# Reading a minibinder's interface with CheD, substitution by substitution

The target is the probable chemoreceptor glutamine deamidase CheD from Phycisphaerae: MLSTSRNITVQVSDARVSRDPDSVLVTYSLGSCIAATFYDPAIRIGGMIHYQLPSSTMDPARAAREPLMFADTGMKLLLDHMVSAGADRRRIIAKLAGGAAMDNGPKGFEIGNRNFLAARKLLWQFGIMIKGQEVGGNVPRNMYLTIADGTVTIKANGIEKTI

The starting design is a 66-residue minibinder: MLVFKFEFKGKELTAVLTDDGAAPVYDENGRFIFIDLKHFRLPSDSEEDKKKVKEEVIEDVKKMLQ

The predicted pose of the binder on its target:
């Protein structure tokens, strides 16, 4: 019998947590933005964030209104809600995608790279290990987190890759 | 913090609007299903604003769970 799944879309500057084994968290069109997944494999709770900018210090007033737009405020919120839902932060693994140089020359490339470096630093500070990544380059990506088993798939240029 | 119930596909779900604007959702047995971390805002404690934000959360959750 084929399994069925339900896609739960994570929009730009948005985040979701799911424990429904029939769900897949998906985000589309990762250019210079980064998507991060958190997954606790023991209780099979997963989360995903799609953030645009590396630090709330760039615009503190906007970060207060839209904390999910920024890596630091957004990933902290995602982690805290994962833990409130029953996850153990010592078990959580992370995977990253995005950070591409898409629409601009050096400036666009710089923002994508800064978004990635922010995630690395924050996850190190949180004590969360990165177990897979598909970052950089110059193509847009879609990212899928299957809640049932924590599998993360990246789709870019018609090619699928599990990370 | 605002707690409310709504019906979806014949099941009664419970949503919670947390002070930081997130909306965790639980099934009729009280088990966690998912959290909508979209930053929902309750501009005042009036009954009109509470009703509006409940409707906003419910609509977003139903769209996500369809």
């Amino acid at each position: 019998m084929l399994s069925t799944s339900r896609n739960i879309t994570v929009q730009v500057s948005d985040a979701r947590v799911s424990r429904d084994p029939d769900s897949v968290l998906v985000t589309y069109s990762l250019g210079s933005c980064i998507a991060a997944t958190f997954y606790d494999p023991a209780i099979r709770i997963g989360g995903m964030i799609h953030y645009q900018l590396p630090s709330s210090t760039m615009d503190p007033a906007r970060a207060a209104r839209e904390p999910l737009m920024f890596a630091d405020t957004g990933m902290k919120l995602l982690l805290d809600h994962m833990v409130s839902a029953g996850a153990d932060r010592r078990r959580i693994i992370a995977k990253l995608a995005g950070g591409a140089a898409m629409d601009n020359g050096p400036k666009g490339f710089e923002i994508g790279n800064r978004n990635f470096l922010a995630a690395r630093k924050l996850l190190w500070q949180f004590g969360i290990m990165i177990k897979g990544q598909e970052v950089g380059g110059n193509v847009p990506r879609n990212m899928y987190l299957t809640i049932a088993d924590g599998t993360v798939t990246i789709k870019a240029n018609g090619i699928e890759k599990t990370i | 913090m605002l707690v409310f119930k709504f019906e979806f596909k014949g099941k009664e779900l419970t949503a919670v609007l947390t002070d930081d604007g997130a909306a965790p959702v639980y099934d009729e047995n009280g088990r966690f299903i998912f959290i909508d971390l979209k930053h929902f805002r309750l501009p005042s404690d009036s009954e009109e604003d509470k009703k509006k934000v409940k409707e906003e959360v419910i609509e977003d959750v139903k769209k996500m769970l369809q």

The site centers on the target's strand from Asp14 to Ser18, the loop at Arg19, and a neighboring helix carrying Leu77, Leu78, His81 and Ala85. The binder lays residues 32 to 37 alongside that strand, pairing backbone with backbone, while its own helix reaches target Arg16. Every structure and binding effect here comes from computational prediction, with nothing measured.

All substitutions are in the binder. Each variant is built on the running best, initially the starting design.

## 1. Phe34 to Asn

Phe34, on the binder's pairing strand, rests against target Ser18. Where does the Asn variant stand relative to the running best?

Prediction: Far behind. The variant cannot be placed reliably on the target. Asn is polar and a poor strand former, so it may unsettle the pairing segment.

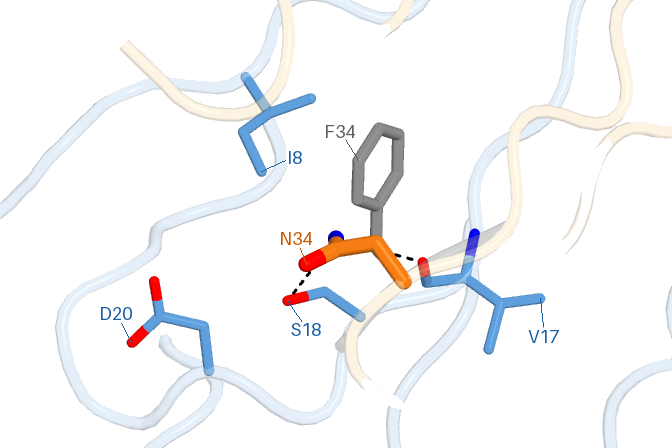
Phe34 to Asn near target Ile8, Val17 and Ser18, with the old side chain gray, the new one orange and target residues blue. These views use one predicted model apiece and draw its polar contacts as dashes; the text goes by what most predictions agree on, which may be fewer bonds.

## 2. Ile33 to Pro and Ile35 to Val

Ile33 and Ile35 make backbone hydrogen bonds with target Arg19 and Val17, respectively, and Ile35 also leans on Val17 and His81. Would this swap improve binding?

Prediction: No, a large setback. No trustworthy binding mode emerges. Proline lacks a backbone NH and distorts strands, making it the likelier cause, though Val35 is not tested alone.

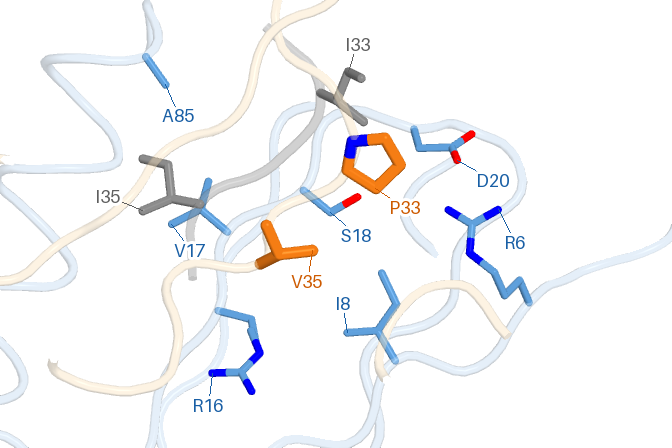
Ile33 to Pro and Ile35 to Val, overlaid on the earlier pose beside target Arg16, Val17 and Ser18.

## 3. Phe32 to Glu

The Phe32 ring sits among target Val17, Arg19, Ile45 and Ala85. Where does the Glu variant land?

Prediction: Far below the running best. Its position on the target becomes uncertain. Even with Arg19 nearby, a carboxylate probably suits this largely nonpolar patch poorly.

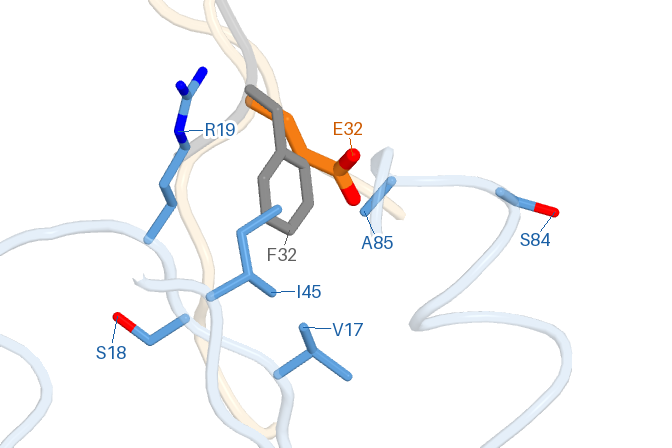
Phe32 to Glu, overlaid on the earlier pose among target Val17, Arg19, Ile45 and Ala85.

## 4. Ile35 to Met

Ile35 pairs with the backbone of target Val17, and its side chain touches Val17 and His81. Is binding gained or reduced with Met?

Prediction: Gained, by a wide margin, and this becomes the running best. Met35 keeps the backbone bond and the His81 contact, though it loses the Val17 packing in this model. Binder Asp36 now lies against target Arg16, Leu37 reaches target Leu68, and Met64 hydrogen-bonds to target Arg6 through backbone. A flexible, unbranched side chain may let the surrounding interface settle more closely.

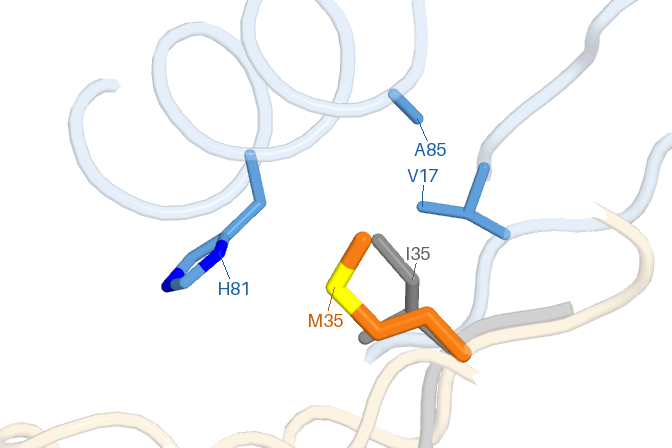
Ile35 to Met beside target Val17, His81 and Ala85.

## 5. Phe32 to Leu

Phe32 still covers target Val17, Arg19, Ile45 and Ala85. How does Leu compare with the running best?

Prediction: Behind it. Leu32 only grazes Arg19, Ile45 and Ala85. Binder Leu37 also slips off target Leu68 and Leu77, and Met64 loses its bond to target Arg6. Being nonpolar seems insufficient here without the ring's breadth.

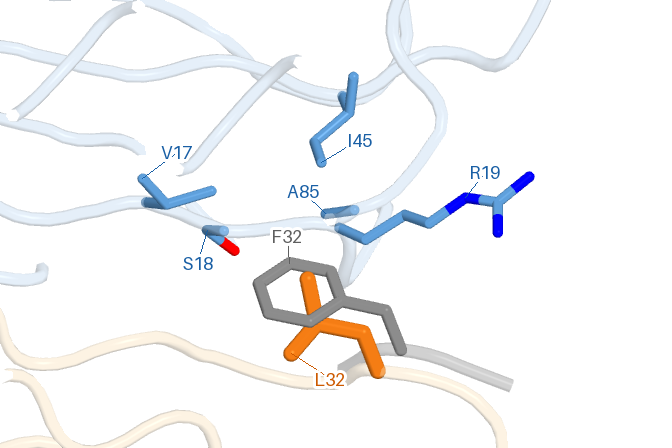
Phe32 to Leu facing target Val17, Arg19, Ile45 and Ala85.

## 6. Leu37 to Lys and Leu65 to Gln

Leu37 pairs with the backbone of target Ala15 and nestles among Ala15, Leu68, Leu77, Leu78 and His81. Leu65 just brushes target Arg6. Would these substitutions improve our hit?

Prediction: No, a large setback. The binder adopts another pose, with neither new residue in lasting contact. The cost of burying lysine's charge among leucines is a plausible cause, although Gln65 may contribute.

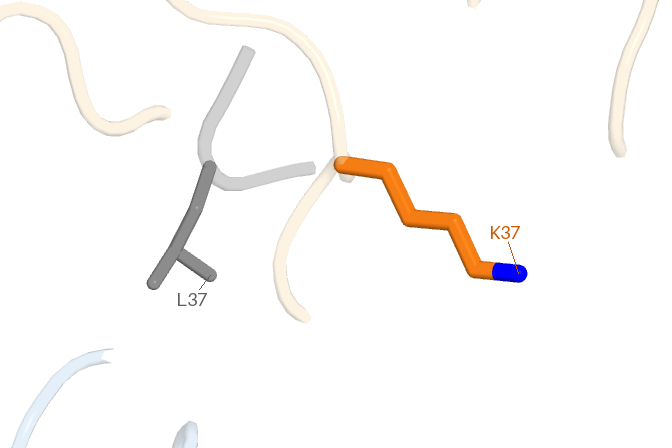
Leu37 to Lys, with the old binder overlaid on the new pose and no target residue close enough to draw.

## 7. Arg31 to Tyr and Phe32 to Met

Arg31 lies against target Arg19, positive charge beside positive charge, while Phe32 fills the patch by target Val17 and Ile45. Where does this variant land?

Prediction: Far below the running best. It finds no dependable placement. Losing the ring at 32 fits the earlier results, but Tyr31's share cannot be separated.

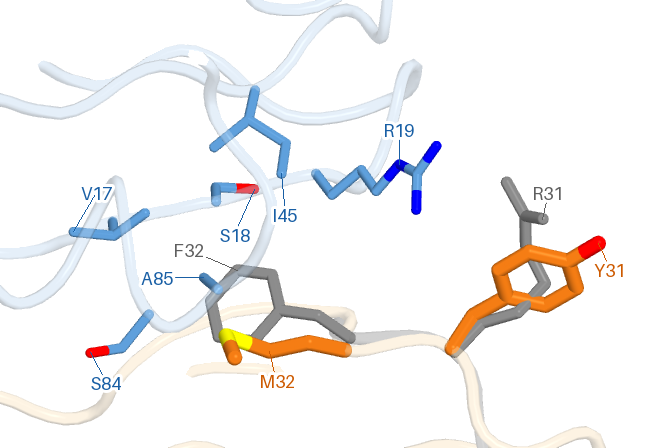
Arg31 to Tyr and Phe32 to Met, overlaid on the earlier pose near target Val17, Arg19 and Ile45.

## 8. Phe32 to Ala and Phe34 to Val

Phe32 occupies its nonpolar patch, and Phe34 now spans target Ile8, Arg16 and Ser18. Is binding gained or reduced?

Prediction: Sharply reduced. The modelled complex is too uncertain to read. Ala would leave the patch at 32 mostly empty, which could suffice as an explanation, so this says little about Val34.

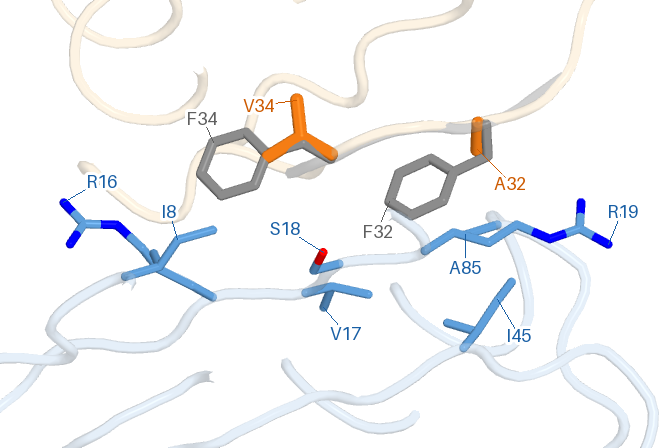
Phe32 to Ala and Phe34 to Val, overlaid on the earlier pose near target Ile8, Val17, Ser18 and Ile45.

## 9. Ile33 to Asn and Arg41 to Pro

Ile33 hydrogen-bonds to target Arg19, backbone to backbone. Arg41, in a loop, has no persistent partner on the target. Where does this variant stand?

Prediction: Far behind the running best. Asn33 keeps the bond and Pro41 stays clear, yet binder Phe32 loses target Ile45, and Leu37 loses target Leu68 and Leu77. A weaker strand or a constrained loop could each displace those side chains.

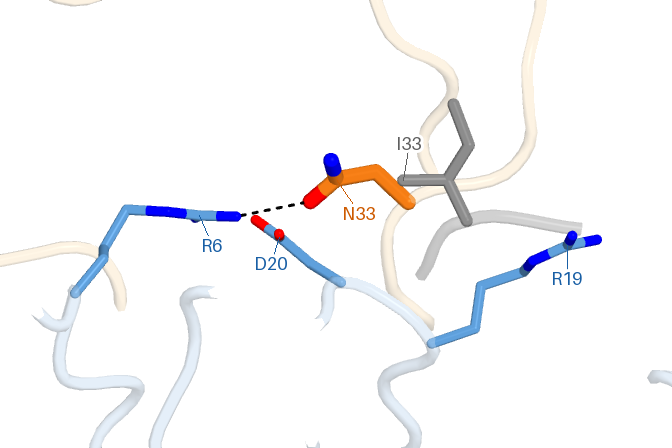
Ile33 to Asn near target Arg6, Arg19 and Asp20.

## 10. Asp20 to Val and Leu37 to Asn

Binder Asp20 hydrogen-bonds to target His81, and Leu37 fills the pocket beside target Ala15 and Leu78. Would this swap improve binding?

Prediction: No, a large setback. No credible docking remains. Val cannot make Asp's side-chain hydrogen bond, and Asn offers a polar group to a greasy pocket, so either could be responsible.

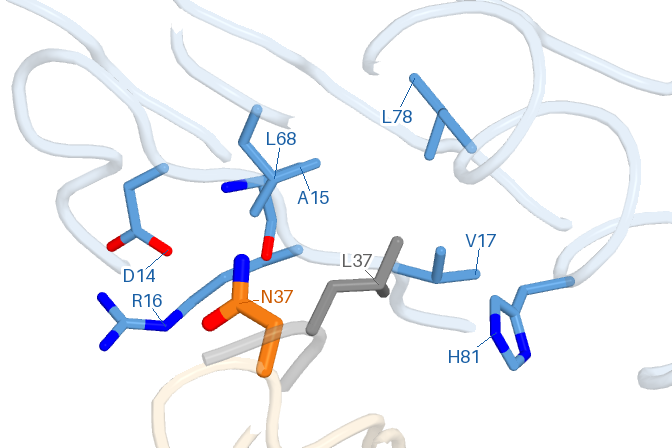
Leu37 to Asn, overlaid on the earlier pose near target Ala15, Leu68, Leu78 and His81.

## 11. Ala23 to Val and Phe34 to Val

Ala23 has no regular contact with the target, while Phe34 touches target Ile8, Arg16 and Ser18. Where does this variant land?

Prediction: Above the running best, which it replaces. Val23 stays off the interface and Val34 touches only Ser18, so the contacts do not explain the gain. Valine favors strands and may steady the binder at either position, which would also fit Asn34's poor showing.

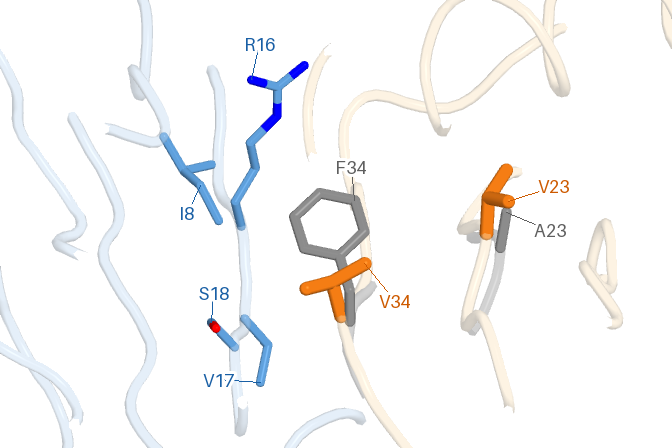
Ala23 to Val and Phe34 to Val, with target Ile8, Arg16, Val17 and Ser18.

## 12. Leu65 to Phe

Leu65, at the end of the binder's helix, skims target Arg6. Is binding gained or reduced with Phe?

Prediction: Reduced. Phe65 does settle against Arg6, so the added contact leaves the decline unexplained.

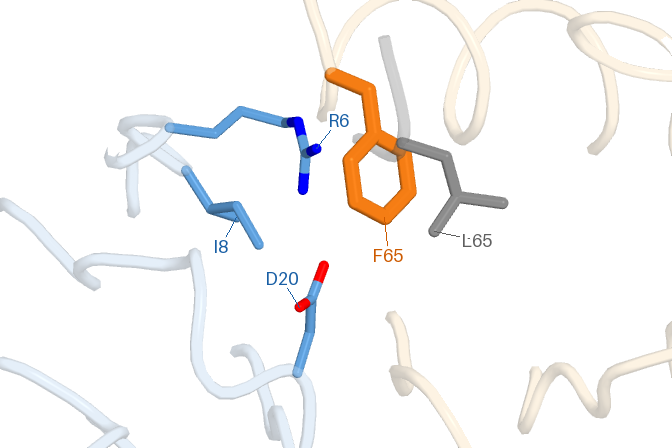
Leu65 to Phe near target Arg6, Ile8 and Asp20.

## 13. Arg41 to Pro and Met64 to Asn

In the running best, Arg41 rests on target Arg65 and hydrogen-bonds to its backbone. Met64 lies across target Ile8 and Arg16 and bonds through backbone to Arg6. How does this variant compare?

Prediction: Far behind. The binder shifts, Pro41 loses touch, and Asn64 instead bonds to target Thr9 and Gln11. Binder Phe32 leaves target Val17 and Ile45, and Ile33's new contacts with target Arg6 and Ser18 apparently cannot compensate. Pro41 has now appeared in two much weaker predictions, but never alone.

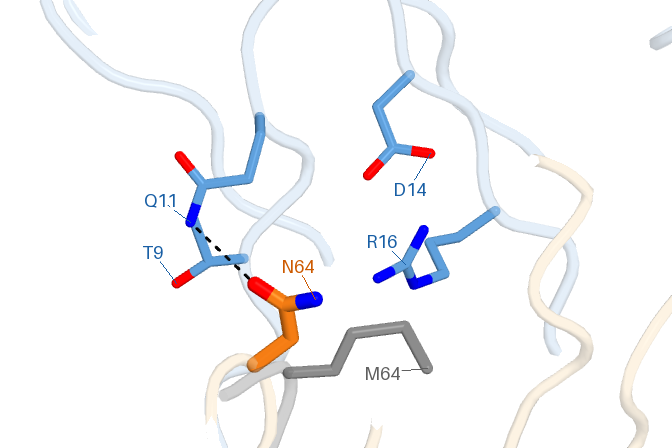
Met64 to Asn near target Thr9, Gln11 and Arg16, with the old binder overlaid on the new pose.

## 14. Arg31 to Gln and Asp36 to Ser

Arg31 sits near the like-charged target Arg19. Asp36 packs against target Arg16 in a salt bridge, but is also close to the negative Asp14. Would this swap improve our hit?

Prediction: Yes, an improvement, and the new running best. Gln31 makes no lasting contact, and Ser36 still rests on Arg16. Relief of like-charge repulsion may outweigh the lost salt bridge, though neither substitution can be credited alone.

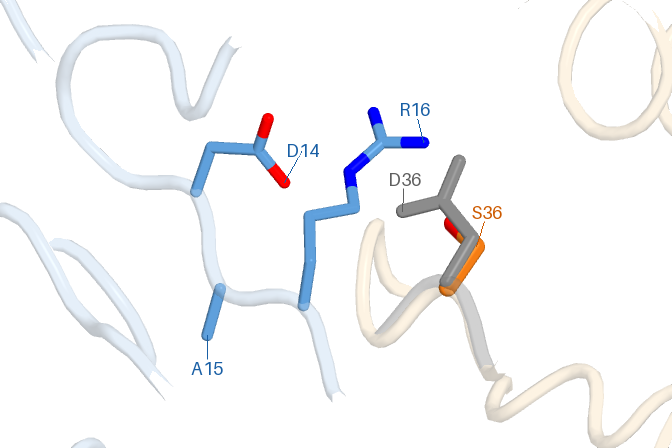
Asp36 to Ser beside target Asp14, Ala15 and Arg16.

## 15. Leu37 to Phe and Met64 to Glu

Leu37 pairs with target Ala15 and touches Ala15, Leu78 and His81. Met64 covers target Ile8 and Arg16. Where does this variant land?

Prediction: Far below the running best. Phe37 reaches more of the pocket, including target Leu68 and Leu77, but loses the Ala15 backbone bond. Glu64 gives up Ile8 and forms a salt bridge with Arg16, while binder Asp60 loses its own. The ring may pry the strands apart, and Glu64 may simply compete with Asp60.

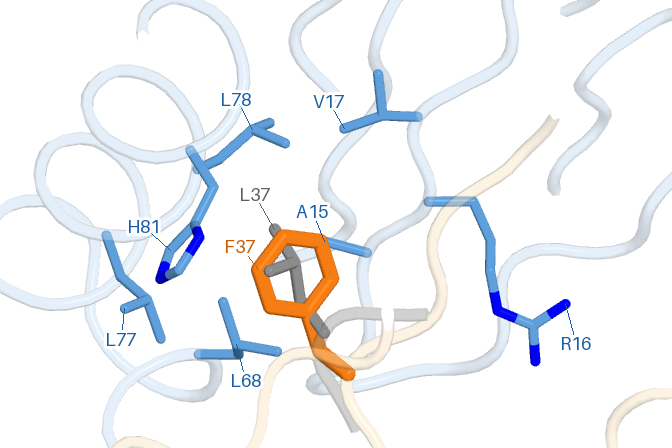
Leu37 to Phe among target Ala15, Leu68, Leu77, Leu78 and His81.

## 16. Ser36 to Tyr and His39 to Glu

Ser36 rests on target Arg16, and His39 on target Pro67. Is binding gained or reduced?

Prediction: Greatly reduced. Tyr36 stays on Arg16, while Glu39 leaves Pro67 for a salt bridge with Arg16, close to target Asp14. Despite new contacts elsewhere, the Leu37 backbone bond, Met35's packing on target Val17 and Asp60's salt bridge all disappear. Added bulk, or another acid beside Asp14, could be disturbing the strand.

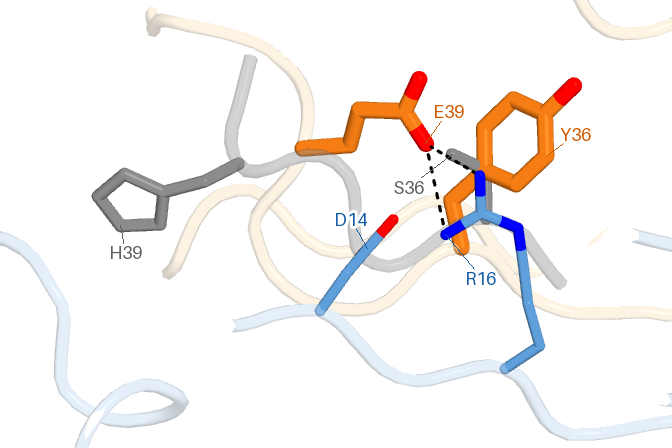
Ser36 to Tyr and His39 to Glu near target Asp14 and Arg16, with the old binder overlaid on the new pose.

## 17. Leu37 to Trp

Leu37 combines its backbone bond to target Ala15 with packing on Ala15, Leu78 and His81. Where does Trp stand relative to the running best?

Prediction: Behind it. Trp37 touches target Leu68, Leu77 and His81 but loses Ala15 and Leu78. Binder Asp20 gains packing on the target helix, while Ser36 and His39 come off target Arg16 and Pro67. As with Phe, the ring seems too bulky to fit while the backbones stay paired.

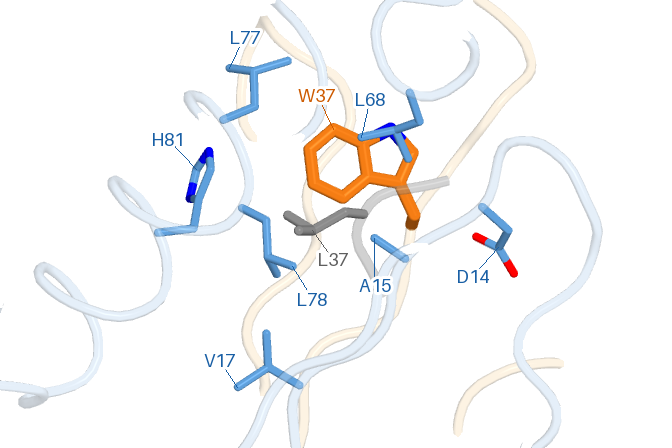
Leu37 to Trp among target Ala15, Leu68, Leu77, Leu78 and His81.

## 18. Leu37 to Val and Leu65 to Val

Leu37 extends from target Ala15 to Leu78 and His81, while Leu65 only skims target Arg6. Would this swap improve binding?

Prediction: No, a setback. Val37 keeps the backbone bond and touches target Ala15, Leu68, Leu77 and His81, but misses Leu78. Val65 still just brushes Arg6. The shorter side chain may underfill the pocket, though Val65 could share the responsibility.

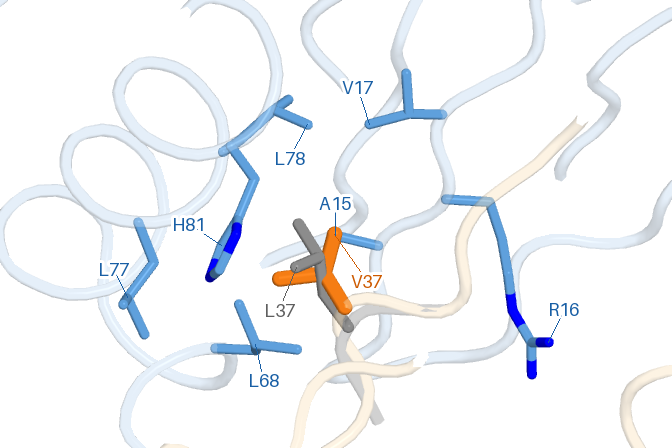
Leu37 to Val among target Ala15, Leu77, Leu78 and His81.

## What this target wants

The best design overall is variant 14: MLVFKFEFKGKELTAVLTDDGAVPVYDENGQFIVMSLKHFRLPSDSEEDKKKVKEEVIEDVKKMLQ

It carries Ala23 to Val, Arg31 to Gln, Phe34 to Val, Ile35 to Met and Asp36 to Ser. Its predicted binding is far better than the start's, and its interface is modelled with confidence.

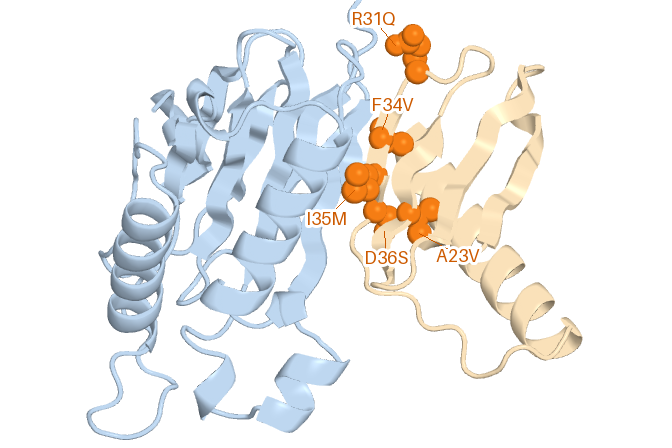
The final complex, with the target pale blue, the binder pale orange and side chains that differ from the start as orange spheres.

The predictions favor an intact backbone pairing of binder residues 33, 35 and 37 with target Arg19, Val17 and Ala15. Around it, they favor Phe32's broad ring on the patch by target Val17, Ile45 and Ala85, a flexible Met35 against target His81, and a medium-sized, nonpolar Leu37 reaching target Leu78. Met35 is the only gain traced to a single substitution. Strand-friendly Val at 23 and 34, and neutral Gln31 and Ser36, are favored as pairs.

The best model also keeps binder Asp20's hydrogen bond to target His81, His39 on target Pro67, Asp60's salt bridge to target Arg16, and Met64 across target Ile8 and Arg16.

The predictions disfavor smaller or charged residues at 32, Asn at 34, Phe at 65 and Trp at 37. Less certainly, because other substitutions came along, they disfavor polar residues, Phe or Val at 37, Pro or Asn at 33, Pro at 41, and extra acids near target Asp14 and Arg16. Throughout, new contacts and salt bridges bring no predicted benefit when they cost the strand pairing or the nonpolar fit around it.